# Successive mutations of a nanobody against a bacterial haloacid dehalogenase

The target was a bacterial haloacid dehalogenase, with the sequence: MNFLYDIGRVLLDFDFESSLSRLLPADCVNPRARLERLLERKDDFEAGKIEADAYIEWALGVMGSGASADQFRDAWRSIFTPNEPMWECVRELSAKGHRLILFSNINSIHCPWIFEKYPEFSLFDGAVLSYEVGTIKPQAEIYKHAFDAHRLDPGSTLYIDDLPENIAAGRAHGLHCWQYDLRDHESFEHWLGNFDL

The starting nanobody, numbered sequentially along its chain, was: EVQLVESGGGTVQPGGSLRLSCEVSGTFLFLKSMGWDRQAPGKQRELVATITTDGDTNYADSVKGRFAISRDKDKNTVYLEMNNLKPEDTAVYYCDVNYIESGSGSRERSWGQGTQVTVSS

Modelled complex:
């Protein structure tokens, strides 16, 4: 079988606030609201429309932070925790000869870093990464790109993602989809058992 | 695209040892595996050893217990320690990498130009 795998909240959990809050000014009144402003350019950054250095400069400005670009990169990178139950599943799928393709909205700072830090990504047979493709989920273009670039038949492809809008788009393209919840890995395993794998 | 720089070949006596290395550079998303193939004159190319980026190794039966593959994660370099060398180990040894290409996200495979290993008295 072919698998399309999201990264965020499927393979890696993440927490931006805990890591980035250390870079806020000591007198910041509402740290959470200020950090949420970083989402204003999230889609453009994940679509590859903003260079990493430009995003960092903008983000430090929005945060009102005196931190350096390197301090921002370190904090931005230090947000991830592996979802070990899913990595165990990925190892089993790979050992059985299933084809595993990453399918992720991700930025140009995170992507090289996680591939360097987590050698388990080598279990994957390909990748569709929004910042390299120039479009993001749930836009139809990135799904069609994934099918064409990796020669996927949607009717024989399983898709795992945590976001409901991405899942809805996947179903509209004929994928067998599961909306993943980190807190309920067992339900995913039960669903996966319905397929002859 | 990747570039592969091999070194460490040479001539040794039977029972001797050599260490091959291959440095991988260029643009790629991640390496899947690194390894070594060899081809003796008049023979088919054969896989010698592989190592995945998470450290799983595999060896041809003819070299098990004598050869050891390892990698340096920081330098994207793979090594082959060849011990107790025999005349039948004489071959050109090729660095062999599987990787995911940057941009396309496609699985690709590349080989080096090879380094000669000769085992003779």
């Amino acid at each position: 079988m072919n698998f399309l795998y999201d990264i965020g909240r499927v393979l890696l959990d993440f927490d931006f606030e805990s890591s980035l809050s250390r870079l806020l000014p000591a007198d910041c009144v509402n740290p959470r609201a200020r950090l949420e402003r970083l989402l204003e350019r999230k889609d453009d950054f994940e679509a590859g429309k903003i260079e990493a250095d430009a995003y960092i400069e903008w983000a430090l400005g929005v945060m009102g932070s005196g931190a350096s670009a390197d301090q921002f990169r370190d904090a931005w990178r230090s947000i991830f925790t592996p979802n070990e139950p899913m990595w165990e599943c990925v190892r089993e799928l790979s050992a059985k000869g299933h084809r595993l393709i990453l399918f992720s909205n991700i930025n140009s700072i995170h992507c090289p870093w996680i591939f360097e830090k987590y050698p388990e990504f080598s279990l994957f047979d390909g990748a569709v990464l929004s910042y390299e493709v120039g479009t993001i989920k749930p836009q139809a273009e990135i799904y069609k790109h994934a099918f064409d670039a990796h020669r996927l038949d949607p009717g024989s492809t399983l898709y795992i993602d945590d976001l409901p809008e991405n899942i809805a788009a996947g179903r509209a393209h004929g994928l067998h989809c599961w909306q993943y919840d980190l807190r309920d890995h067992e339900s995913f395993e039960h669903w996966l058992g319905n397929f002859d794998l | 695209e990747v570039q592969l720089v091999e070194s460490g070949g040479g001539t040794v006596q039977p029972g001797g040892s050599l260490r091959l290395s291959c440095e991988v550079s260029g643009t790629f998303l991640f390496l899947k595996s690194m390894g070594w193939d060899r081809q003796a004159p008049g023979k088919q190319r054969e896989l010698v050893a592989t190592i995945t980026t998470d450290g799983d190794t595999n060896y041809a039966d003819s070299v098990k217990g004598r050869f050891a593959i390892s990698r340096d994660k920081d330098k994207n370099t793979v090594y082959l320690e060849m011990n107790n060398l025999k005349p039948e180990d004489t071959a050109v040894y090729y660095c062999d990498v599987n990787y995911i290409e940057s941009g396309s996200g496609s699985r690709e495979r590349s080989w080096g130009q090879g380094t000669q290993v000769t085992v003779s008295s």

All structures and binding effects described here were inferred by computation, not observed in experiments.

## Round 1: F30Y

The starting design served as the template, the best design so far. Its CDR1 residue Phe30, here changed to tyrosine, rested against target Phe115, Phe121 and Ser122. In the prediction, F30Y seemed to matter little for binding, and the template was retained. Tyrosine kept these contacts and added a hydrogen bond to the backbone of target Phe124, whose benefit may have been offset by the cost of desolvating the hydroxyl.

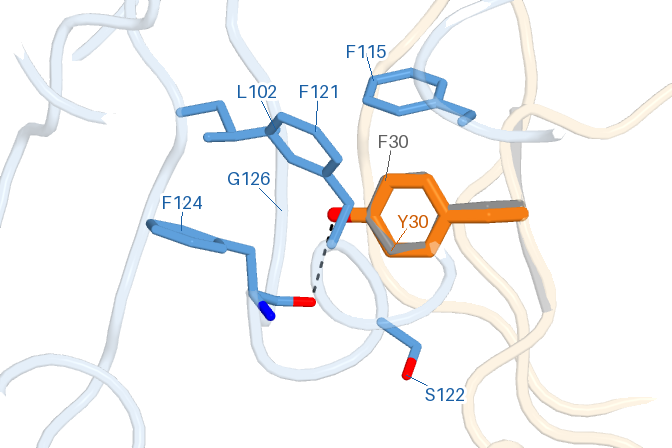
F30Y near target Phe115, Phe121, Ser122 and Phe124, with the old side chain gray, the new one orange and target residues blue. Only one of the repeated predictions is pictured each time, with dashes for its possible hydrogen bonds; a bond that most other predictions lack is treated as absent in the text.

## Round 2: K32S

Serine replaced CDR1 Lys32, which formed a salt bridge with target Asp125 and hydrogen bonds to the backbone of Ser122 and Phe124. Predicted binding deteriorated sharply, and the variant could not be placed reliably on the target. Short and uncharged, serine probably could not substitute for an amine that reached both a carboxylate and backbone carbonyls.

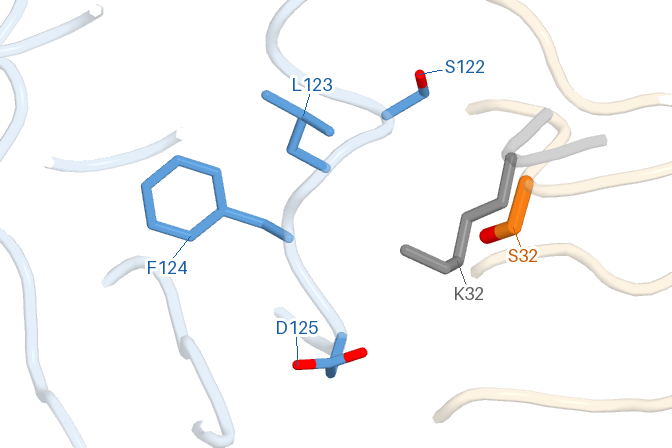
K32S beside target Ser122, Phe124 and Asp125.

## Round 3: I100T/G105H

In CDR3, Ile100 lay against target Asp125 and Gly126, while Gly105 made a backbone-to-backbone hydrogen bond with target Ala127. The modelled interface of I100T/G105H was likely far worse than the template's, and no dependable binding mode emerged. Threonine may have weakened nonpolar packing, or histidine may have crowded the backbone pairing, but the effects could not be separated.

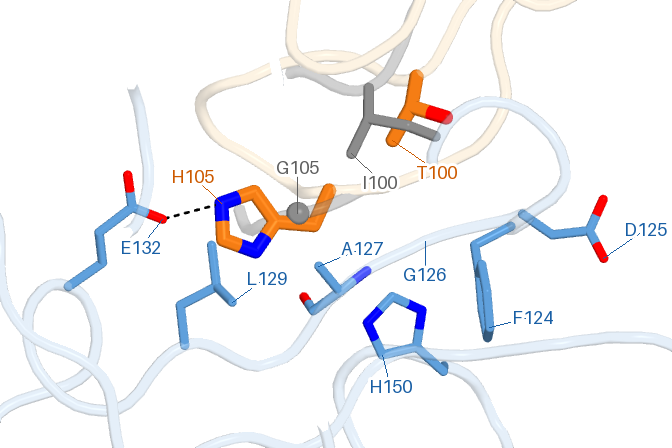
I100T/G105H near target Asp125, Gly126 and Ala127.

## Round 4: L29I

CDR1 Leu29, which contacted target Phe115 and Leu129, became isoleucine. Predicted affinity went down. Ile29 kept both partners, but binder Thr53 lost its packing and hydrogen bond with target Ser122. Branching nearer the backbone may have shifted how the binder sat, suggesting that shape mattered here as well as hydrophobicity.

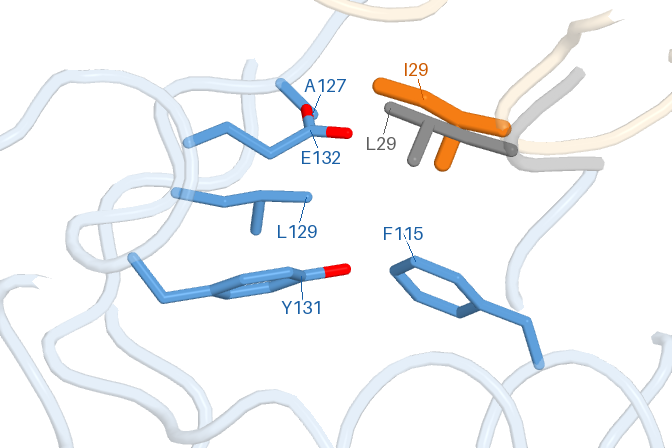
L29I beside target Phe115 and Leu129.

## Round 5: G103Y

Tyrosine was introduced at CDR3 Gly103, whose backbone hydrogen-bonded to target Glu132. Weaker binding was computed for G103Y. Tyr103 preserved that bond and added packing against Glu132, but neighbouring binder Ser102 lost its own hydrogen bond to the glutamate. The added side chain apparently disturbed the loop's polar contacts.

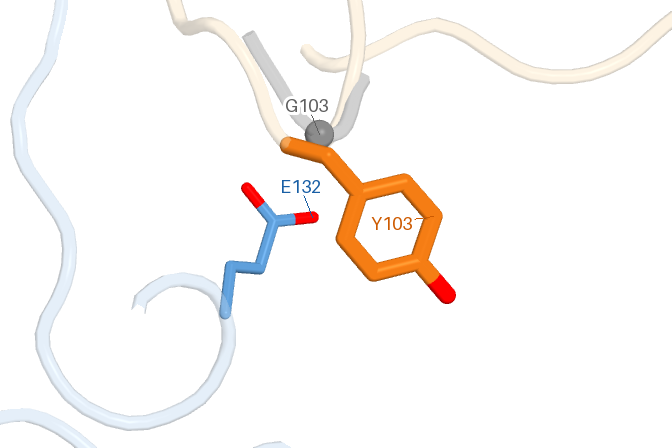
G103Y beside target Glu132.

## Round 6: K32H/G103R

This pair altered binder Lys32, the partner of target Asp125 and the nearby backbone, and Gly103, a partner of target Glu132. The variant's expected affinity decreased greatly relative to the template, and its position on the target was uncertain. Histidine, shorter than lysine and mostly neutral, may have failed as a salt-bridge partner, while arginine may have disturbed CDR3. Neither mutation was isolated.

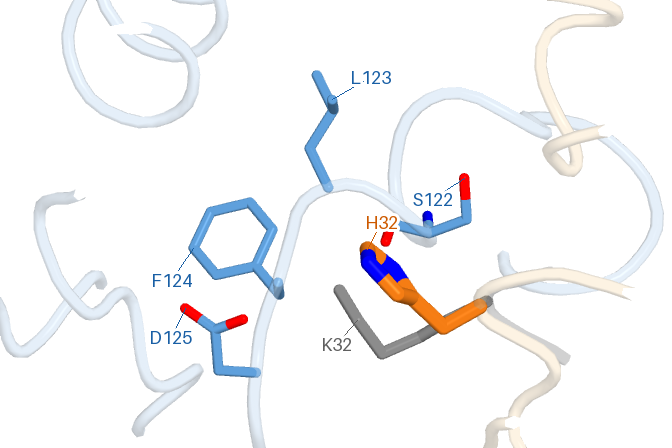
K32H near target Ser122, Phe124 and Asp125, with the variant superimposed on the earlier design's pose.

## Round 7: G103S

Binder Gly103, with its backbone bond to target Glu132, was next changed to serine. The mutation seemed to hurt predicted binding. Ser103 only grazed Glu132, and binder Ser102 again lost its hydrogen bond. Since both small and large side chains had this effect, the loop probably relied on glycine's backbone freedom.

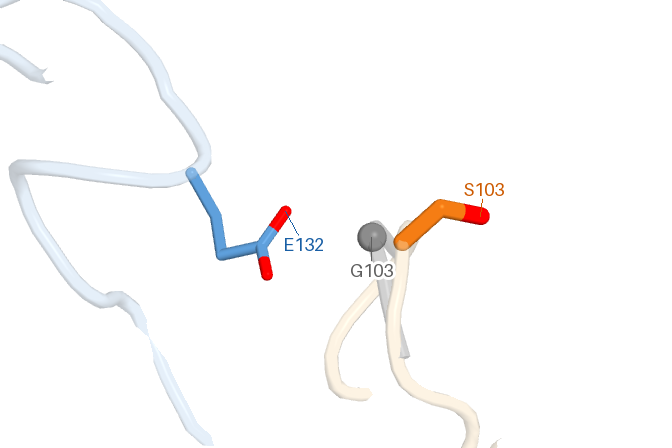
G103S beside target Glu132.

## Round 8: S104P

Proline replaced CDR3 Ser104, which made only marginal contact with target Ala127 and His150. Modelled binding deteriorated severely, leaving no trustworthy arrangement of the complex. So little direct contact was at stake that the likelier cause was proline's restriction of the backbone between binder Gly103 and Gly105.

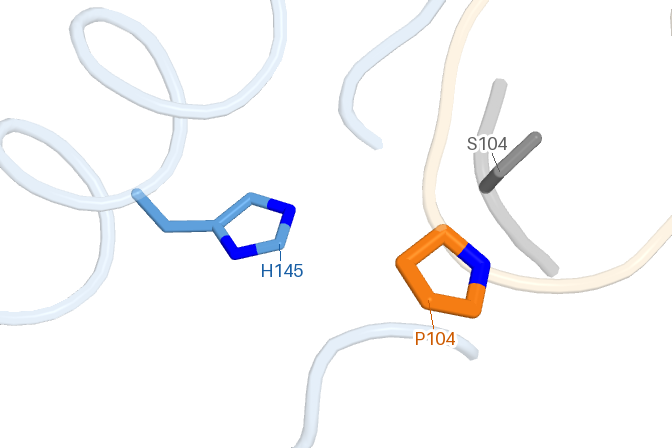
S104P near target His145, with the variant superimposed on the earlier design's pose.

## Round 9: S102W

CDR3 Ser102, hydrogen-bonded to target Glu132, was exchanged for tryptophan. The predicted interface was likely much poorer than the template's, and the model settled on no convincing complex. A bulky indole presumably could not fit where a small hydroxyl had met the carboxylate.

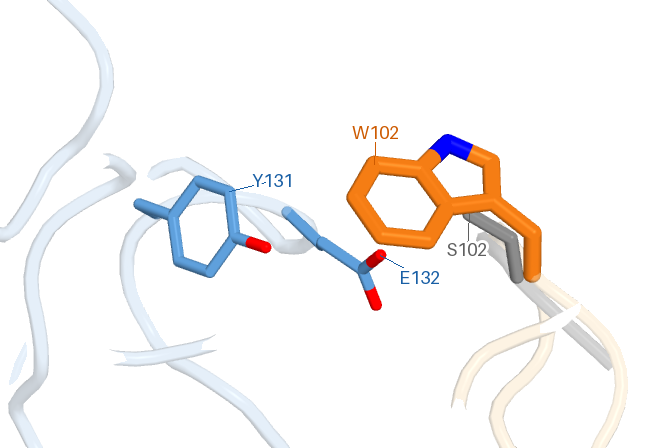
S102W beside target Tyr131 and Glu132.

## Round 10: S104G

Binder Ser104, in glancing contact with target Ala127 and His150, was reduced to glycine. Predicted affinity fell steeply. Gly104 nevertheless gained a backbone hydrogen bond with Ala127, while binder Thr53 gained packing on target Pro119 and lost its hydrogen bond to Ser122. These contacts did not explain so large a loss; consecutive glycines at positions 103 to 105 may have left the loop too flexible.

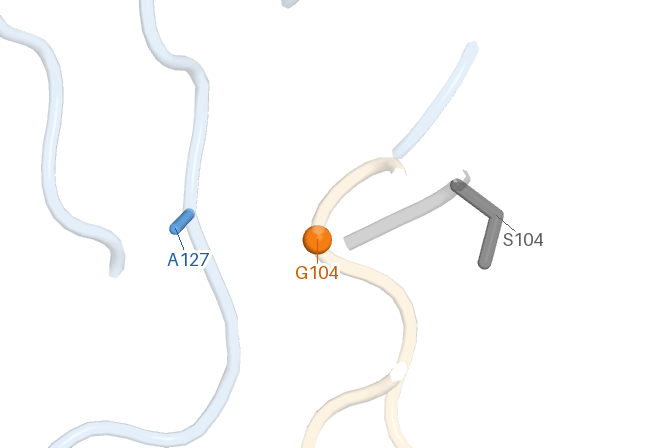
S104G beside target Ala127, with the old binder superimposed on the new pose.

## Round 11: I100T/G103R

These mutations changed binder Ile100, which covered target Asp125 and Gly126, and Gly103, bonded to target Glu132. Far weaker binding was computed, with no reliable docking geometry. Arginine might have seemed suited to the glutamate, but replacing Gly103 had already been unfavourable. The contribution of I100T remained unresolved.

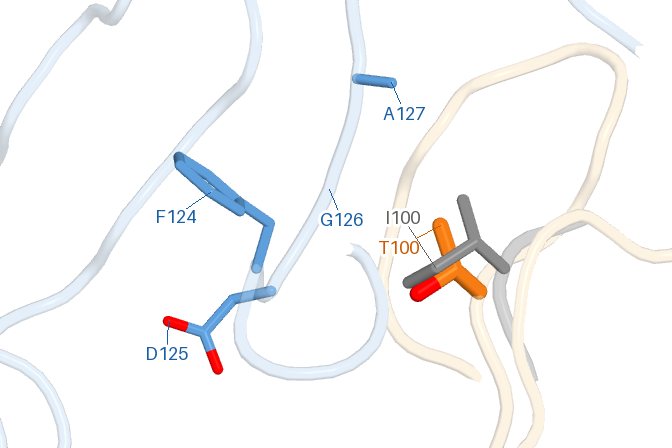
I100T near target Asp125, Gly126 and Ala127.

## Round 12: F30A/S102D

Binder Phe30 contacted target Phe115, Phe121 and Ser122, and Ser102 bonded to target Glu132. With F30A/S102D, expected affinity dropped far below the template's, and the binder's placement was uncertain. Alanine removed the aromatic ring, while aspartate would have put a negative charge beside Glu132. Either could have accounted for the loss.

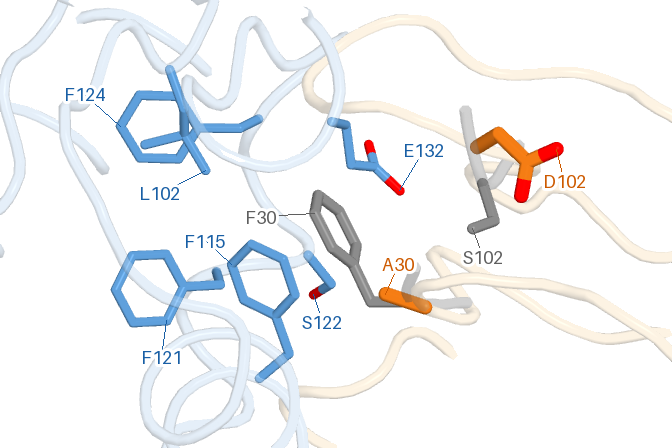
F30A/S102D near target Phe115, Phe121, Ser122 and Glu132, with the variant superimposed on the earlier design's pose.

## Round 13: F30V

Valine alone was substituted for binder Phe30, the ring against target Phe115, Phe121 and Ser122. F30V seemed to hurt predicted binding greatly and yielded no credible complex. Given that tyrosine was tolerated, this site probably required the reach and flat surface of an aromatic ring, beyond simple hydrophobicity.

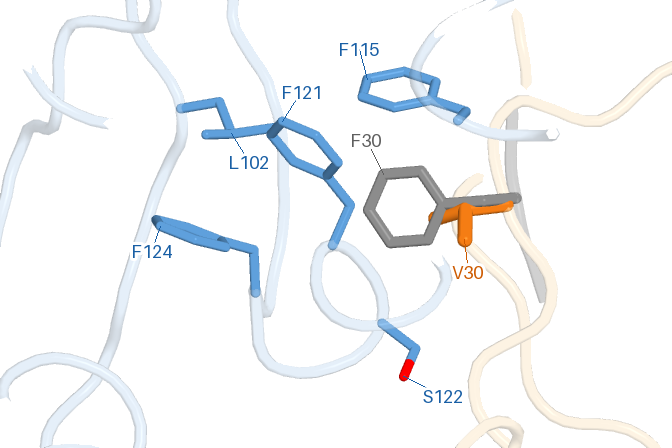
F30V beside target Phe115, Phe121 and Ser122.

## Round 14: L31I/S104T

CDR1 Leu31 only brushed target Ser122, as CDR3 Ser104 did target Ala127 and His150. After L31I/S104T, predicted binding improved, and this variant became the template. Both new residues remained peripheral, with Thr104 also grazing target Glu132, and binder Thr53 lost its hydrogen bond to Ser122. The contacts thus did not explain the gain. The β-branched side chains may have steadied their loops, but neither could be credited individually.

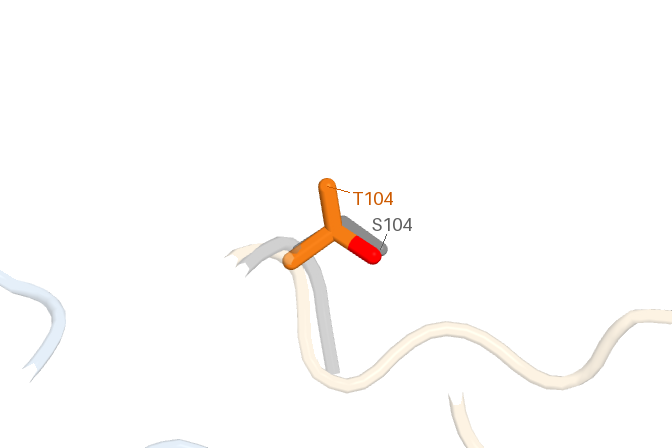
S104T, with no target residue close enough to be drawn.

## Round 15: L29F

On the new template, phenylalanine replaced Leu29, which sat against target Phe115 and Leu129. The modelled interface was likely far worse than the template's, and the binding mode could not be established. Together with L29I, this suggested a site fitted to leucine, with little tolerance for different branching or a larger ring.

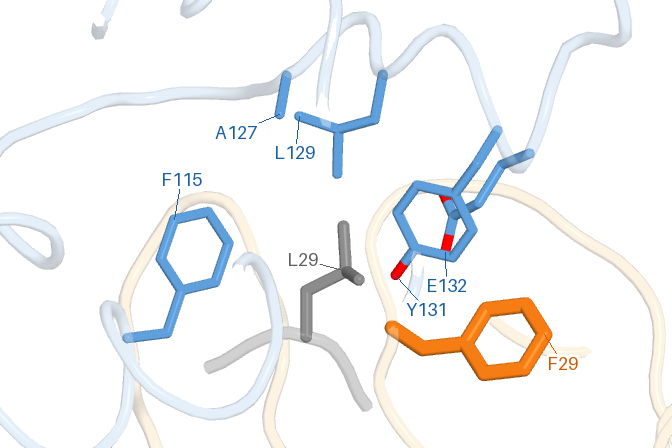
L29F beside target Phe115 and Leu129.

## Round 16: E108Q

CDR3 Glu108, which had no persistent target contact, became glutamine. Predicted affinity stayed about the same, and the mutation was not carried forward. Gln108 likewise stayed clear of the target, so removing the charge there probably had little bearing on the interface.

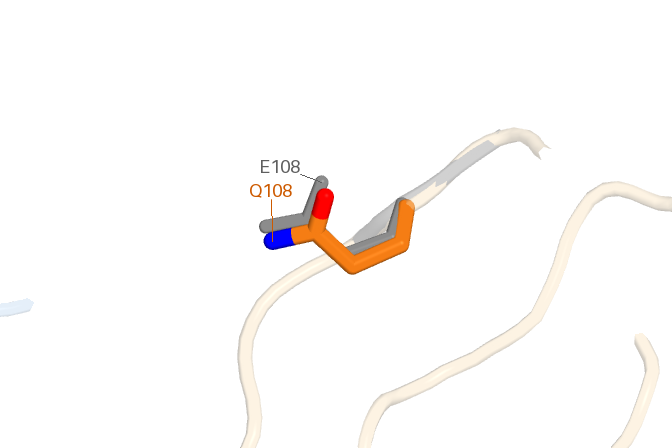
E108Q, with no target residue close enough to be drawn.

## Round 17: D54L

Leucine replaced CDR2 Asp54, which made no lasting contact with the target. Much tighter binding was computed for D54L, and it was retained. Leu54 nestled against target Pro119, Glu120 and Leu123, and binder Phe30 gained packing on target Phe124. Leucine probably buried a previously unused nonpolar patch, and removing a negative charge near Glu120 may also have helped.

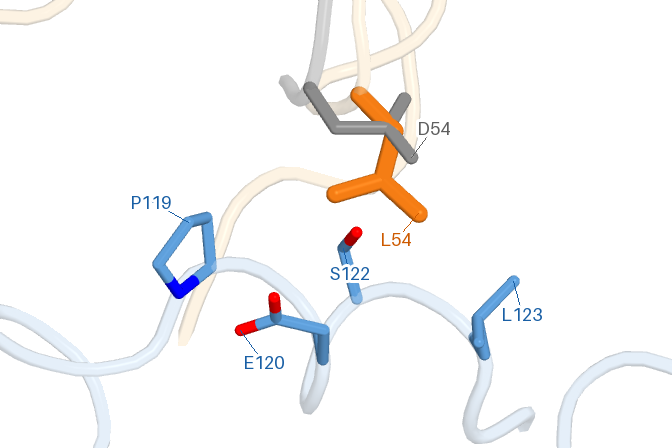
D54L beside target Pro119, Glu120 and Leu123.

## L31I/D54L/S104T and the target's preferences

The best design carried L31I/D54L/S104T. It was predicted to bind far better than the starting nanobody, through a confidently modelled interface.

Its sequence was: EVQLVESGGGTVQPGGSLRLSCEVSGTFLFIKSMGWDRQAPGKQRELVATITTLGDTNYADSVKGRFAISRDKDKNTVYLEMNNLKPEDTAVYYCDVNYIESGTGSRERSWGQGTQVTVSS

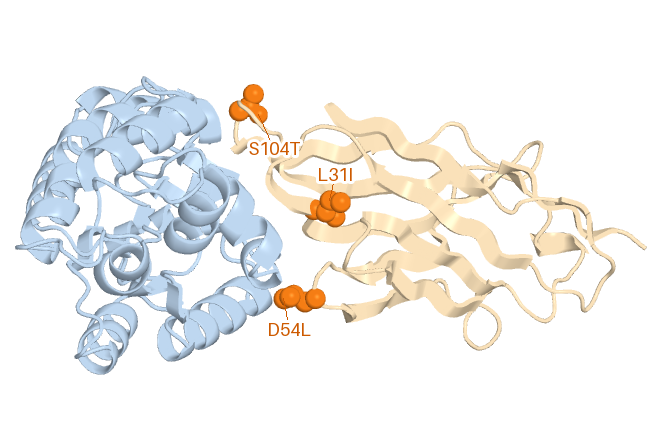
The whole final complex, with the target pale blue, the binder pale orange and the side chains that differ from the start as orange spheres.

The predictions favoured well-fitted hydrophobic side chains over the target's helical surface and adjoining strand. These were leucine at binder position 29 against target Phe115 and Leu129, an aromatic ring at 30 against Phe115, Phe121 and Phe124, and leucine at 54 against Pro119, Glu120 and Leu123. Binder Thr53 packed alongside, and its hydrogen bond to target Ser122 appeared dispensable.

The target's acidic residues called for specific polar partners. For target Asp125, the predictions favoured lysine at binder position 32, accompanied by Arg107, which was never varied. For target Glu132, they favoured a small hydroxyl at 102 followed by glycine at 103. Binder Ile100 and Gly105 engaged target Asp125 to Ala127, although they were changed only in double mutants. Isoleucine at 31 and threonine at 104 were favoured as a pair.

The predictions argued against shortening binder Lys32, removing the ring at 30, reshaping Leu29, adding bulk at 102, giving 103 a side chain, or placing proline or glycine at 104. An extra hydrogen bond did not by itself raise predicted affinity. The largest computed gain came from covering additional nonpolar surface while keeping the salt bridges and the CDR3 hydrogen bonds.